The starting design is a nanobody that lays all three CDR loops against the helices and strands of its target, a DUF4440 domain-containing protein from Pseudomonadota.

Target: MAVGAVHLPLLDHVLEALLHPSFREFGRSGAHYTRQEIVDSVSTQDVTAVIWSQDFAVEALAENLALLTYRSARVNEQGQLERHTNRASLWQRTDGGWKMRFHQGTATSGFEKQADSLSKKKLLPHYPRPERPIWPSTPK

Starting design: EVKLVESGGGLVQPGGSLRLSCAASGSNFIFYAMGWYRQTPGKQRDLVADIIDPDNIHYGDSVKGRFTISRDNTKNTVYLQMNSLKPEDTAVYYCYGFVIPTGAYWGQGTQVTVSS

Predicted complex (target, then binder):
């Protein structure tokens, strides 16, 4: 009965505050997306899509510039990873905080889903799964 | 890989105060938009407050002037100071974090009950 109710889309004001005015993206398909296209696509969020992300690295390139890299994949209904993607985001610090200036996804071959610290991870029975993360599933 | 752990909920009398905390794991906390939603039975979650940075804070209309959100990036923690609490503030309060493009993360929720 409560399916989907806890996966509300990101509010417009939050997304607008996180995206630099000159933001653009190259999607994993090779398509180019403008800031406006990304903002528009969030309003049609697919709350059933689950994106797994791992291997986060943050590098300070300058005082006001950071590179975030990681790998992601879609989790299908059987819990298997598909649509594996290498991801990079350039973040720029402004007077209004850190803003994402650029994002790129690049299709890649599969990788193994990394459990959090396989041998030392505390089990999470009261935390049945992470909230379904919603960066809009852009099937493009 | 990202976990949000809430604390500070409980029972308080009308007019009282309560401080909620939400600790986040992960090395990319500075890029998160952080916030709080609340939910009463049978209703959708309502925005209580969110914060990207001290100049980018938003409050729900029913809590403006009574609640204050803040964050400490060195401790990966966001706070909600709730003053002048009313019975209408009774709800489950969920910590929320969003990092582009991985999406939204939610805590397990903490109950706040305002009654005599």
């Amino acid at each position: 009965m409560a399916v989907g109710a806890v996966h509300l889309p990101l509010l417009d004001h939050v997304l607008e505050a996180l995206l630099h005015p000159s933001f653009r993206e190259f999607g994993r398909s090779g398509a180019h997306y403008t800031r406006q296209e990304i903002v528009d696509s969030v309003s049609t969020q697919d709350v059933t899509a689950v994106i797994w992300s791992q291997d986060f690295a943050v590098e300070a390139l300058a005082e006001n510039l950071a590179l975030l890299t990681y790998r992601s994949a879609r989790v299908n209904e059987q819990g298997q990873l598909e649509r594996h993607t290498n991801r990079a985001s350039l973040w720029q610090r402004t007077d209004g905080g850190w803003k994402m200036r650029f994002h790129q996804g690049t299709a890649t071959s599969g990788f193994e889903k990394q459990a959090d610290s396989l041998s030392k991870k505390k089990l999470l029975p009261h935390y049945p799964r992470p909230e379904r993360p919603i960066w809009p599933s852009t099937p493009k | 890989e990202v976990k949000l752990v809430e604390s500070g909920g409980g029972l308080v009398q009308p007019g009282g105060s309560l401080r909620l905390s939400c600790a986040a794991s992960g090395s990319n906390f500075i890029f998160y938009a952080m916030g709080w939603y609340r939910q009463t039975p049978g209703k959708q979650r309502d925005l209580v407050a969110d914060i990207i940075d001290p100049d980018n804070i938003h409050y729900g209309d029913s809590v403006k002037g009574r609640f204050t959100i803040s964050r400490d990036n060195t401790k990966n923690t966001v706070y909600l100071q709730m003053n002048s609490l009313k019975p209408e503030d009774t709800a489950v309060y969920y910590c929320y974090g969003f990092v582009i493009p991985t999406g939204a993360y939610w805590g397990q929720g903490t109950q706040v009950t305002v009654s005599s």

Every structure and binding outcome here is a computed prediction, not a measurement. Residues are numbered sequentially along each chain.

In CDR1, Ile30 and Phe31 rest on target Trp98. In CDR2, Asp50 hydrogen-bonds to target His13, while in CDR3, Ile100 nestles among target Leu15, Leu18, Leu19 and Met100. This design is the first reference, the best so far against which changes are judged.

Round 1. Is the Ile52Met, Gly103Asp variant predicted to bind better or worse than the reference?

Result: Worse. Ile52 in CDR2 sits against target Ala17 and Leu18, while Gly103 in CDR3 grazes target Trp135. The variant cannot be placed reliably, and either change could be responsible.

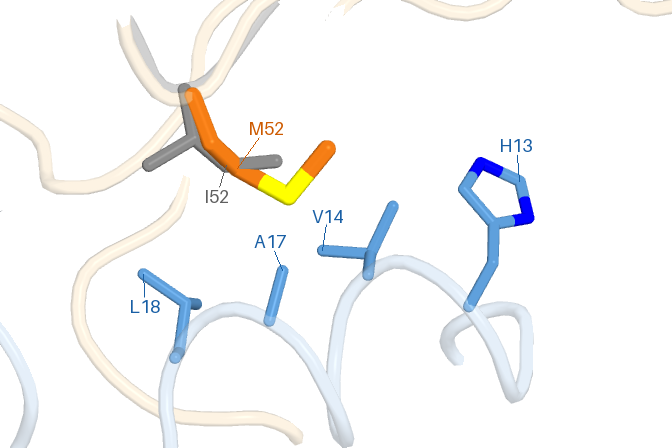
Ile52Met is overlaid on the reference pose near target Ala17 and Leu18, with the old side chain gray, the new orange and target residues blue. The close-ups each come from a single predicted structure, whose polar contacts are dashed; only those that persist from model to model count as bonds in the text.

Round 2. Is predicted binding better after Asp55Leu and Gly103Ser?

Result: No, it is worse. Asp55 in CDR2 only brushes target Asp95, and no dependable pose emerges. Replacing Gly103 has now accompanied two losses, so its backbone freedom may matter, though neither round isolates it.

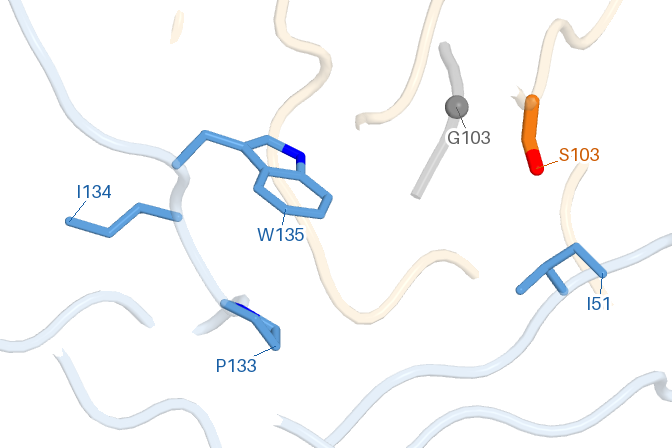
Gly103Ser is shown with target Ile134 and Trp135.

Round 3. True or false: Phe31Met with Tyr96Glu weakens predicted binding.

Result: True. Phe31 fits against target Val58, Trp91 and Trp98, and Tyr96 in CDR3 against target Leu10. The new pose is uncertain, but removing both rings plausibly costs hydrophobic packing.

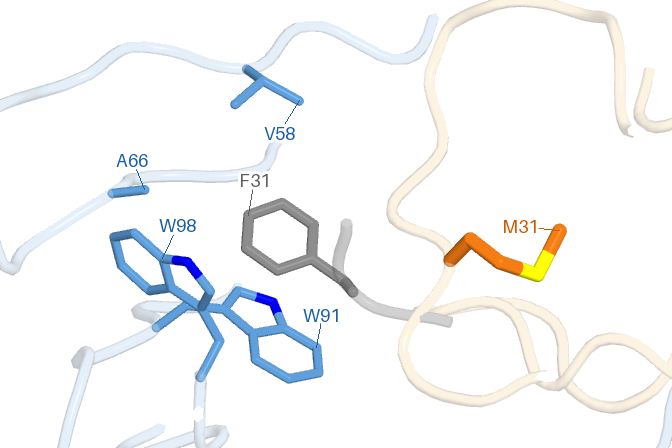
Phe31Met is overlaid on the reference pose beside target Trp91 and Trp98.

Round 4. Do Ile30Leu, Ala33Tyr and Phe98Trp make modelled binding better or worse?

Result: Worse. The original residues meet target Trp98, Val14 and Leu18, respectively. The two larger side chains may crowd the target helix, although there is no trustworthy pose to confirm it.

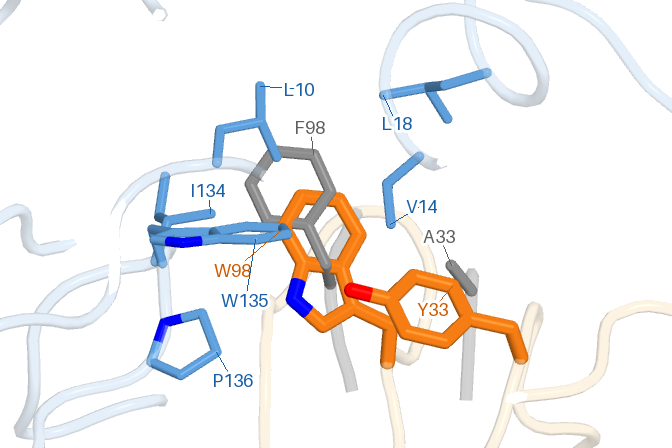
Phe98Trp and Ala33Tyr appear with target Val14 and Leu18.

Round 5. Does predicted binding improve with Phe98Ile and Tyr105Glu?

Result: No, it is about the same, so the reference stays. The pose shifts, binder position 98 trades target Leu18 for Leu10, and Thr102 gains a hydrogen bond to target Ser53. Binder position 105 has no lasting contact either way.

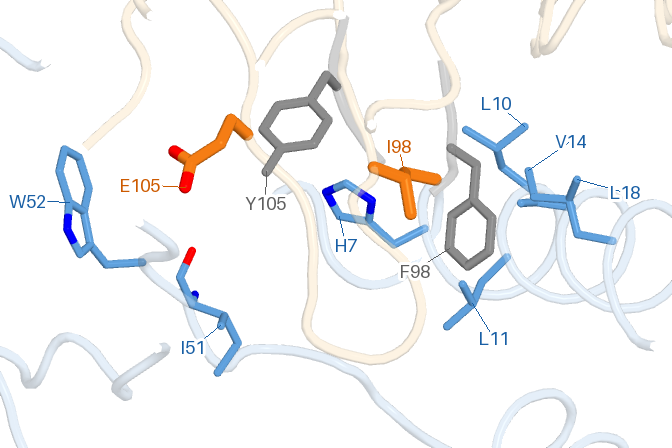
Phe98Ile and Tyr105Glu appear with target Leu10 and Leu18.

Round 6. True or false: with Phe98Ser, Pro101Tyr and Thr102Ser, the binder is expected to bind less well.

Result: False; predicted binding is far better, and this becomes the reference. In CDR3, Pro101 meets target His103 and Trp135, whereas Tyr101 spans target Phe23, Glu25, Arg87, Met100 and His103, hydrogen-bonding to Glu25. A ring with a polar tip seems suited to this mixed surface. Ser102 stays on target Phe56 and Tyr70 and adds a backbone hydrogen bond to target Ser53. In the shifted pose, binder Asp53 forms a salt bridge with target Lys99, while Ser98 has no stable contact. No single change can take the credit.

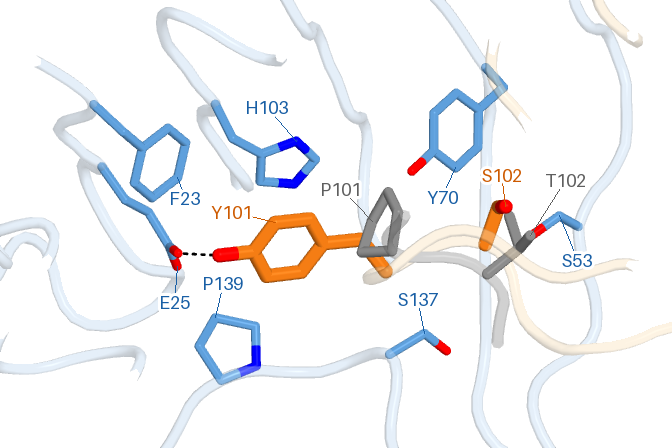
Pro101Tyr and Thr102Ser appear with target Glu25, Ser53 and His103.

Round 7. Is the Asn28Ile variant predicted to bind better or worse?

Result: Far worse. Asn28 in CDR1 only skims target Phe56, Val58 and Leu68, yet the variant has no reliable pose. These contacts do not explain the loss; perhaps asparagine supports the loop's shape.

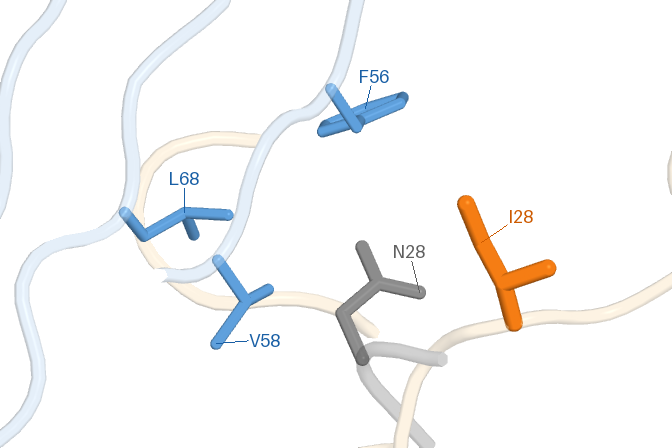
Asn28Ile is overlaid on the reference pose near target Phe56, Val58 and Leu68.

Round 8. Is modelled binding better after Tyr96Asp and Tyr105Trp?

Result: No, it is worse. Neither CDR3 position grips the target before or after. As the pose shifts, Ile100 regains target Leu18 and Leu19, but framework Tyr37 and Arg45 lose target Leu8 and Val6, suggesting an indirect cost.

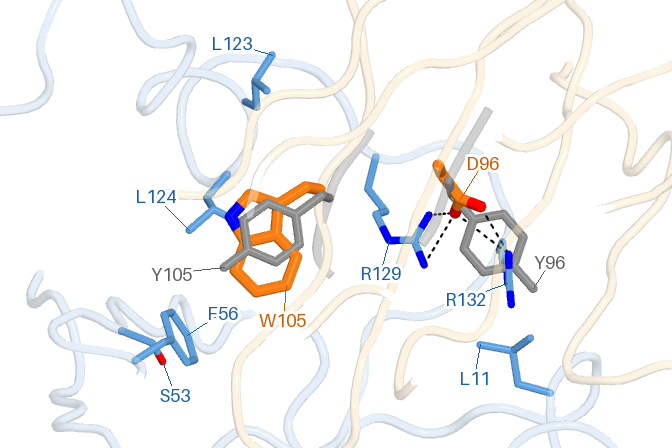
Tyr105Trp and Tyr96Asp appear with target Ser53, Phe56 and Leu124.

Round 9. True or false: Asn28Ile, Ile30Thr and Ile100Val together lower predicted binding.

Result: True, by a wide margin. Ile30 lies on target Trp98 and Ile100 on target Leu15 and Met100, but their replacements cannot be placed with confidence. Asn28Ile, damaging alone, may be explanation enough.

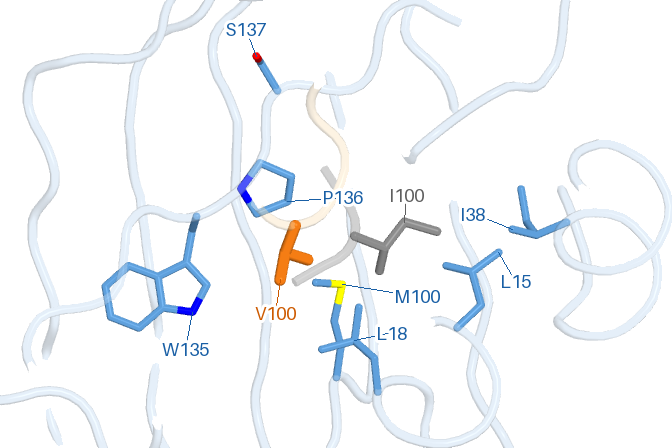
Ile100Val is shown with target Leu15, Leu18 and Met100.

Round 10. Should the His58Phe, Val99Asn, Ile100Val variant be expected to bind better or worse?

Result: Better, and all three changes carry forward. Phe58 in CDR2 still leans on target His13, without histidine's hydrogen bond. Asn99 loosens contact with target Trp91, and Val100 keeps target Leu15 while exchanging Met100 for Leu18. The pose shifts, and Tyr101 loses target Arg87. These contacts leave the gain unexplained.

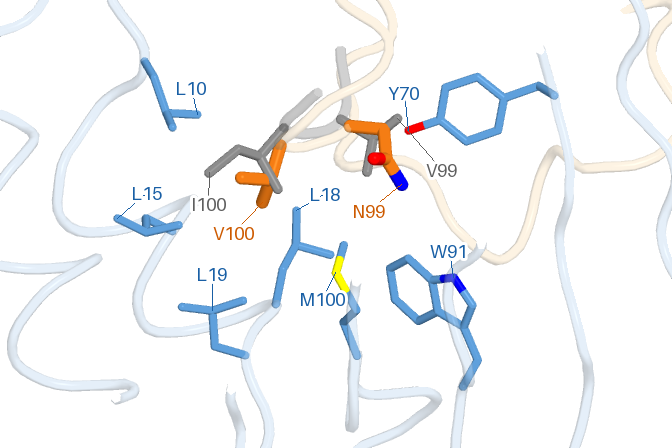
Ile100Val and Val99Asn appear with target Leu15, Leu18 and Trp91.

Round 11. Is predicted binding better after Tyr32Met?

Result: Yes, and this becomes the reference. Tyr32 in CDR1 grazes target Phe56, while Met32 makes no consistent contact. The pose shifts, so shedding the ring may let neighbouring residues settle better.

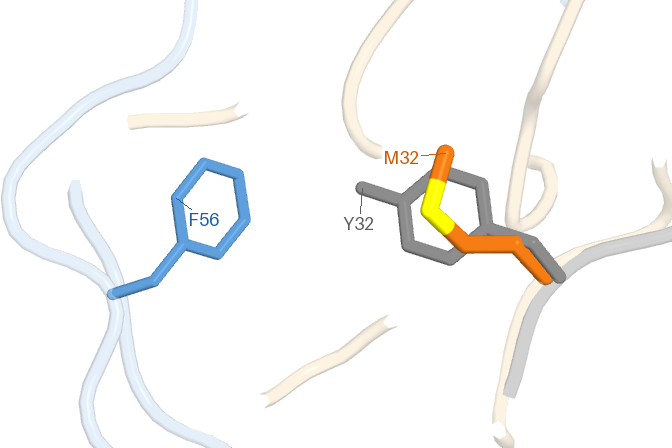
Tyr32Met is shown with target Phe56.

Round 12. True or false: Asn99Leu with Ser102Gly reduces modelled binding.

Result: False; it improves, and both changes are kept. Asn99, by now resting on target Trp91, gives way to a leucine against target Phe56, a natural hydrophobic pairing. Gly102 gives up serine's packing, but its backbone hydrogen-bonds to target Tyr70 as well as Ser53, perhaps because glycine lets the loop approach more closely. Tyr101 also regains target Arg87.

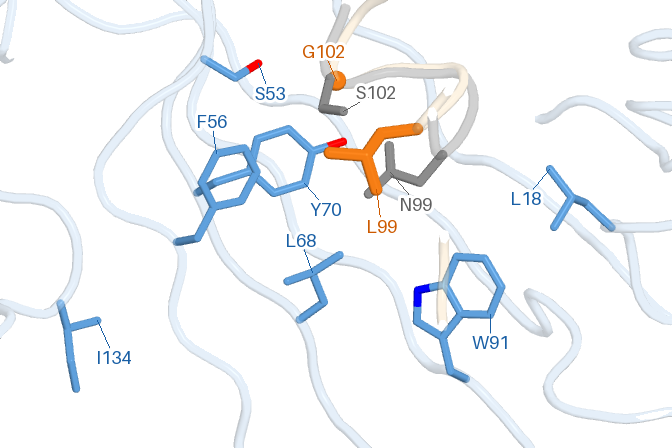
Ser102Gly and Asn99Leu appear with target Ser53, Phe56 and Tyr70.

Round 13. Do Phe31Val, Asp53Ser and Ser98Thr make predicted binding better or worse?

Result: Far worse. Val31 keeps target Trp91 and Trp98 and picks up Trp135, but loses target Val58, Ala66 and Leu68. Binder Ser53 loses the salt bridge to target Lys99, and Thr98 remains peripheral. The lost packing and charge pair are both plausible causes.

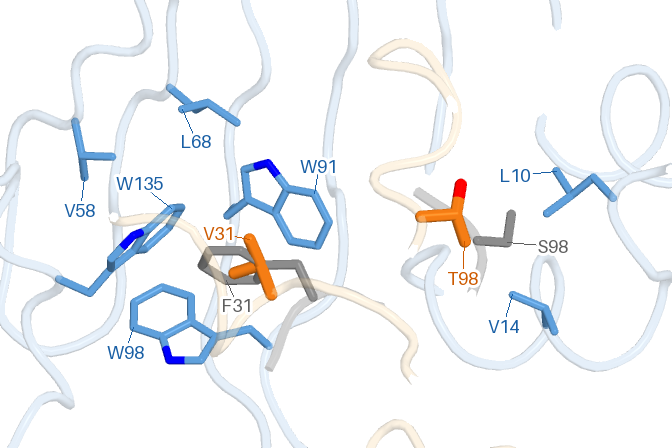
Phe31Val and Ser98Thr appear with target Val58, Trp91 and Trp98.

Round 14. Does computed binding improve with Asp53Gln, Tyr101Gln and Gly102Tyr?

Result: No, it is far worse. Gln53 loses the salt bridge, and Gln101 makes only glancing contacts. Tyr102 takes over target Glu25, Met100 and His103, but the backbone bonds to target Ser53 and Tyr70 disappear. The relocated ring apparently cannot cover these losses.

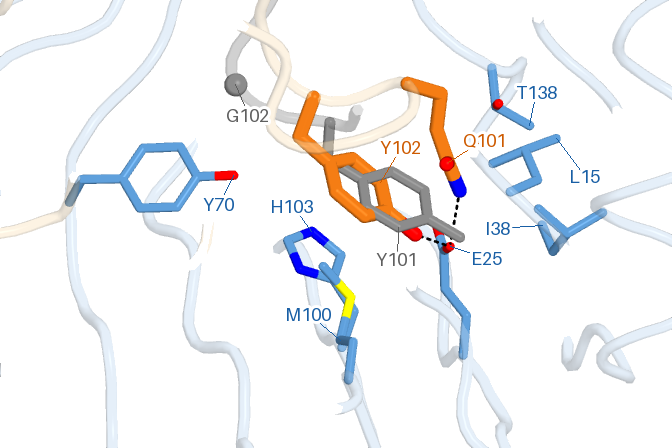
Tyr101Gln and Gly102Tyr appear with target Glu25, Tyr70 and His103.

Round 15. True or false: with Phe58Ile, the binder is predicted to bind less well.

Result: True. Ile58 keeps target His13 and adds Leu10, but in the shifted pose binder Asp50 and Asp53 lose their packing against target His13 and Gly96. A flat ring may seat CDR2 better than a branched side chain.

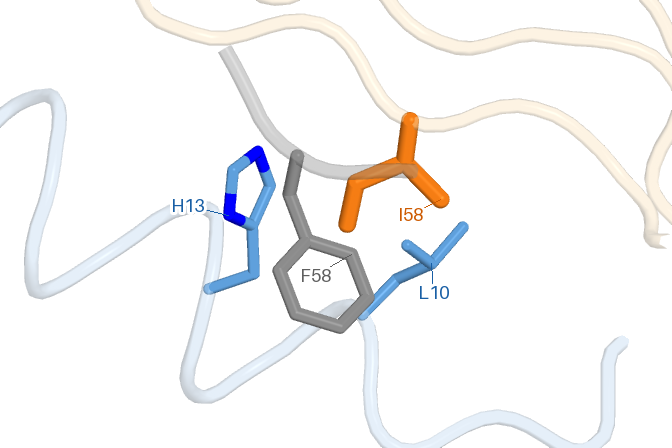
Phe58Ile is shown with target Leu10 and His13.

The best design comes from round 12 and carries Tyr32Met, His58Phe, Phe98Ser, Val99Leu, Ile100Val, Pro101Tyr and Thr102Gly. It is predicted to bind far better than the start, with a confidently modelled interface.

Final design: EVKLVESGGGLVQPGGSLRLSCAASGSNFIFMAMGWYRQTPGKQRDLVADIIDPDNIFYGDSVKGRFTISRDNTKNTVYLQMNSLKPEDTAVYYCYGSLVYGGAYWGQGTQVTVSS

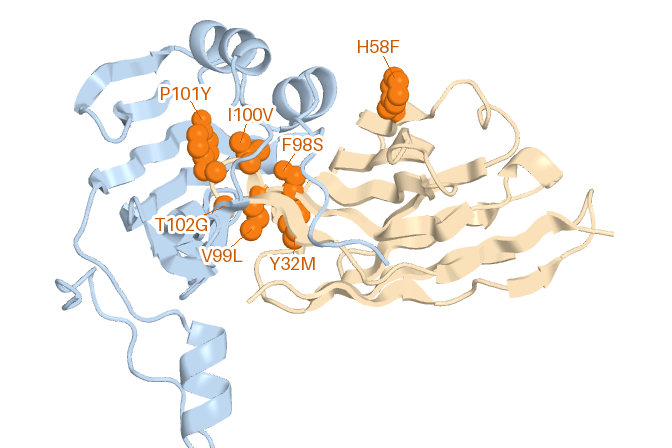
The final complex has the target in pale blue and the binder in pale orange, with changed side chains as orange spheres.

The predictions favor a CDR3 with tyrosine at 101 to reach target Glu25 and its neighbours, glycine at 102 for backbone bonds to target Ser53 and Tyr70, and aliphatic side chains at 99 and 100 against target Phe56 and Leu15. In CDR1, they favor Ile30 and aromatic Phe31 on the hydrophobic patch around target Trp98. In CDR2, they favor Ile52 on the target helix, Asp50 and Phe58 at target His13, and acidic Asp53 opposite target Lys99.

Single changes argue for methionine over tyrosine at binder position 32, and against isoleucine at 28 or 58. Grouped changes warn, less firmly, against shrinking Phe31, neutralizing Asp53, moving the tyrosine from 101 to 102, or replacing Gly103.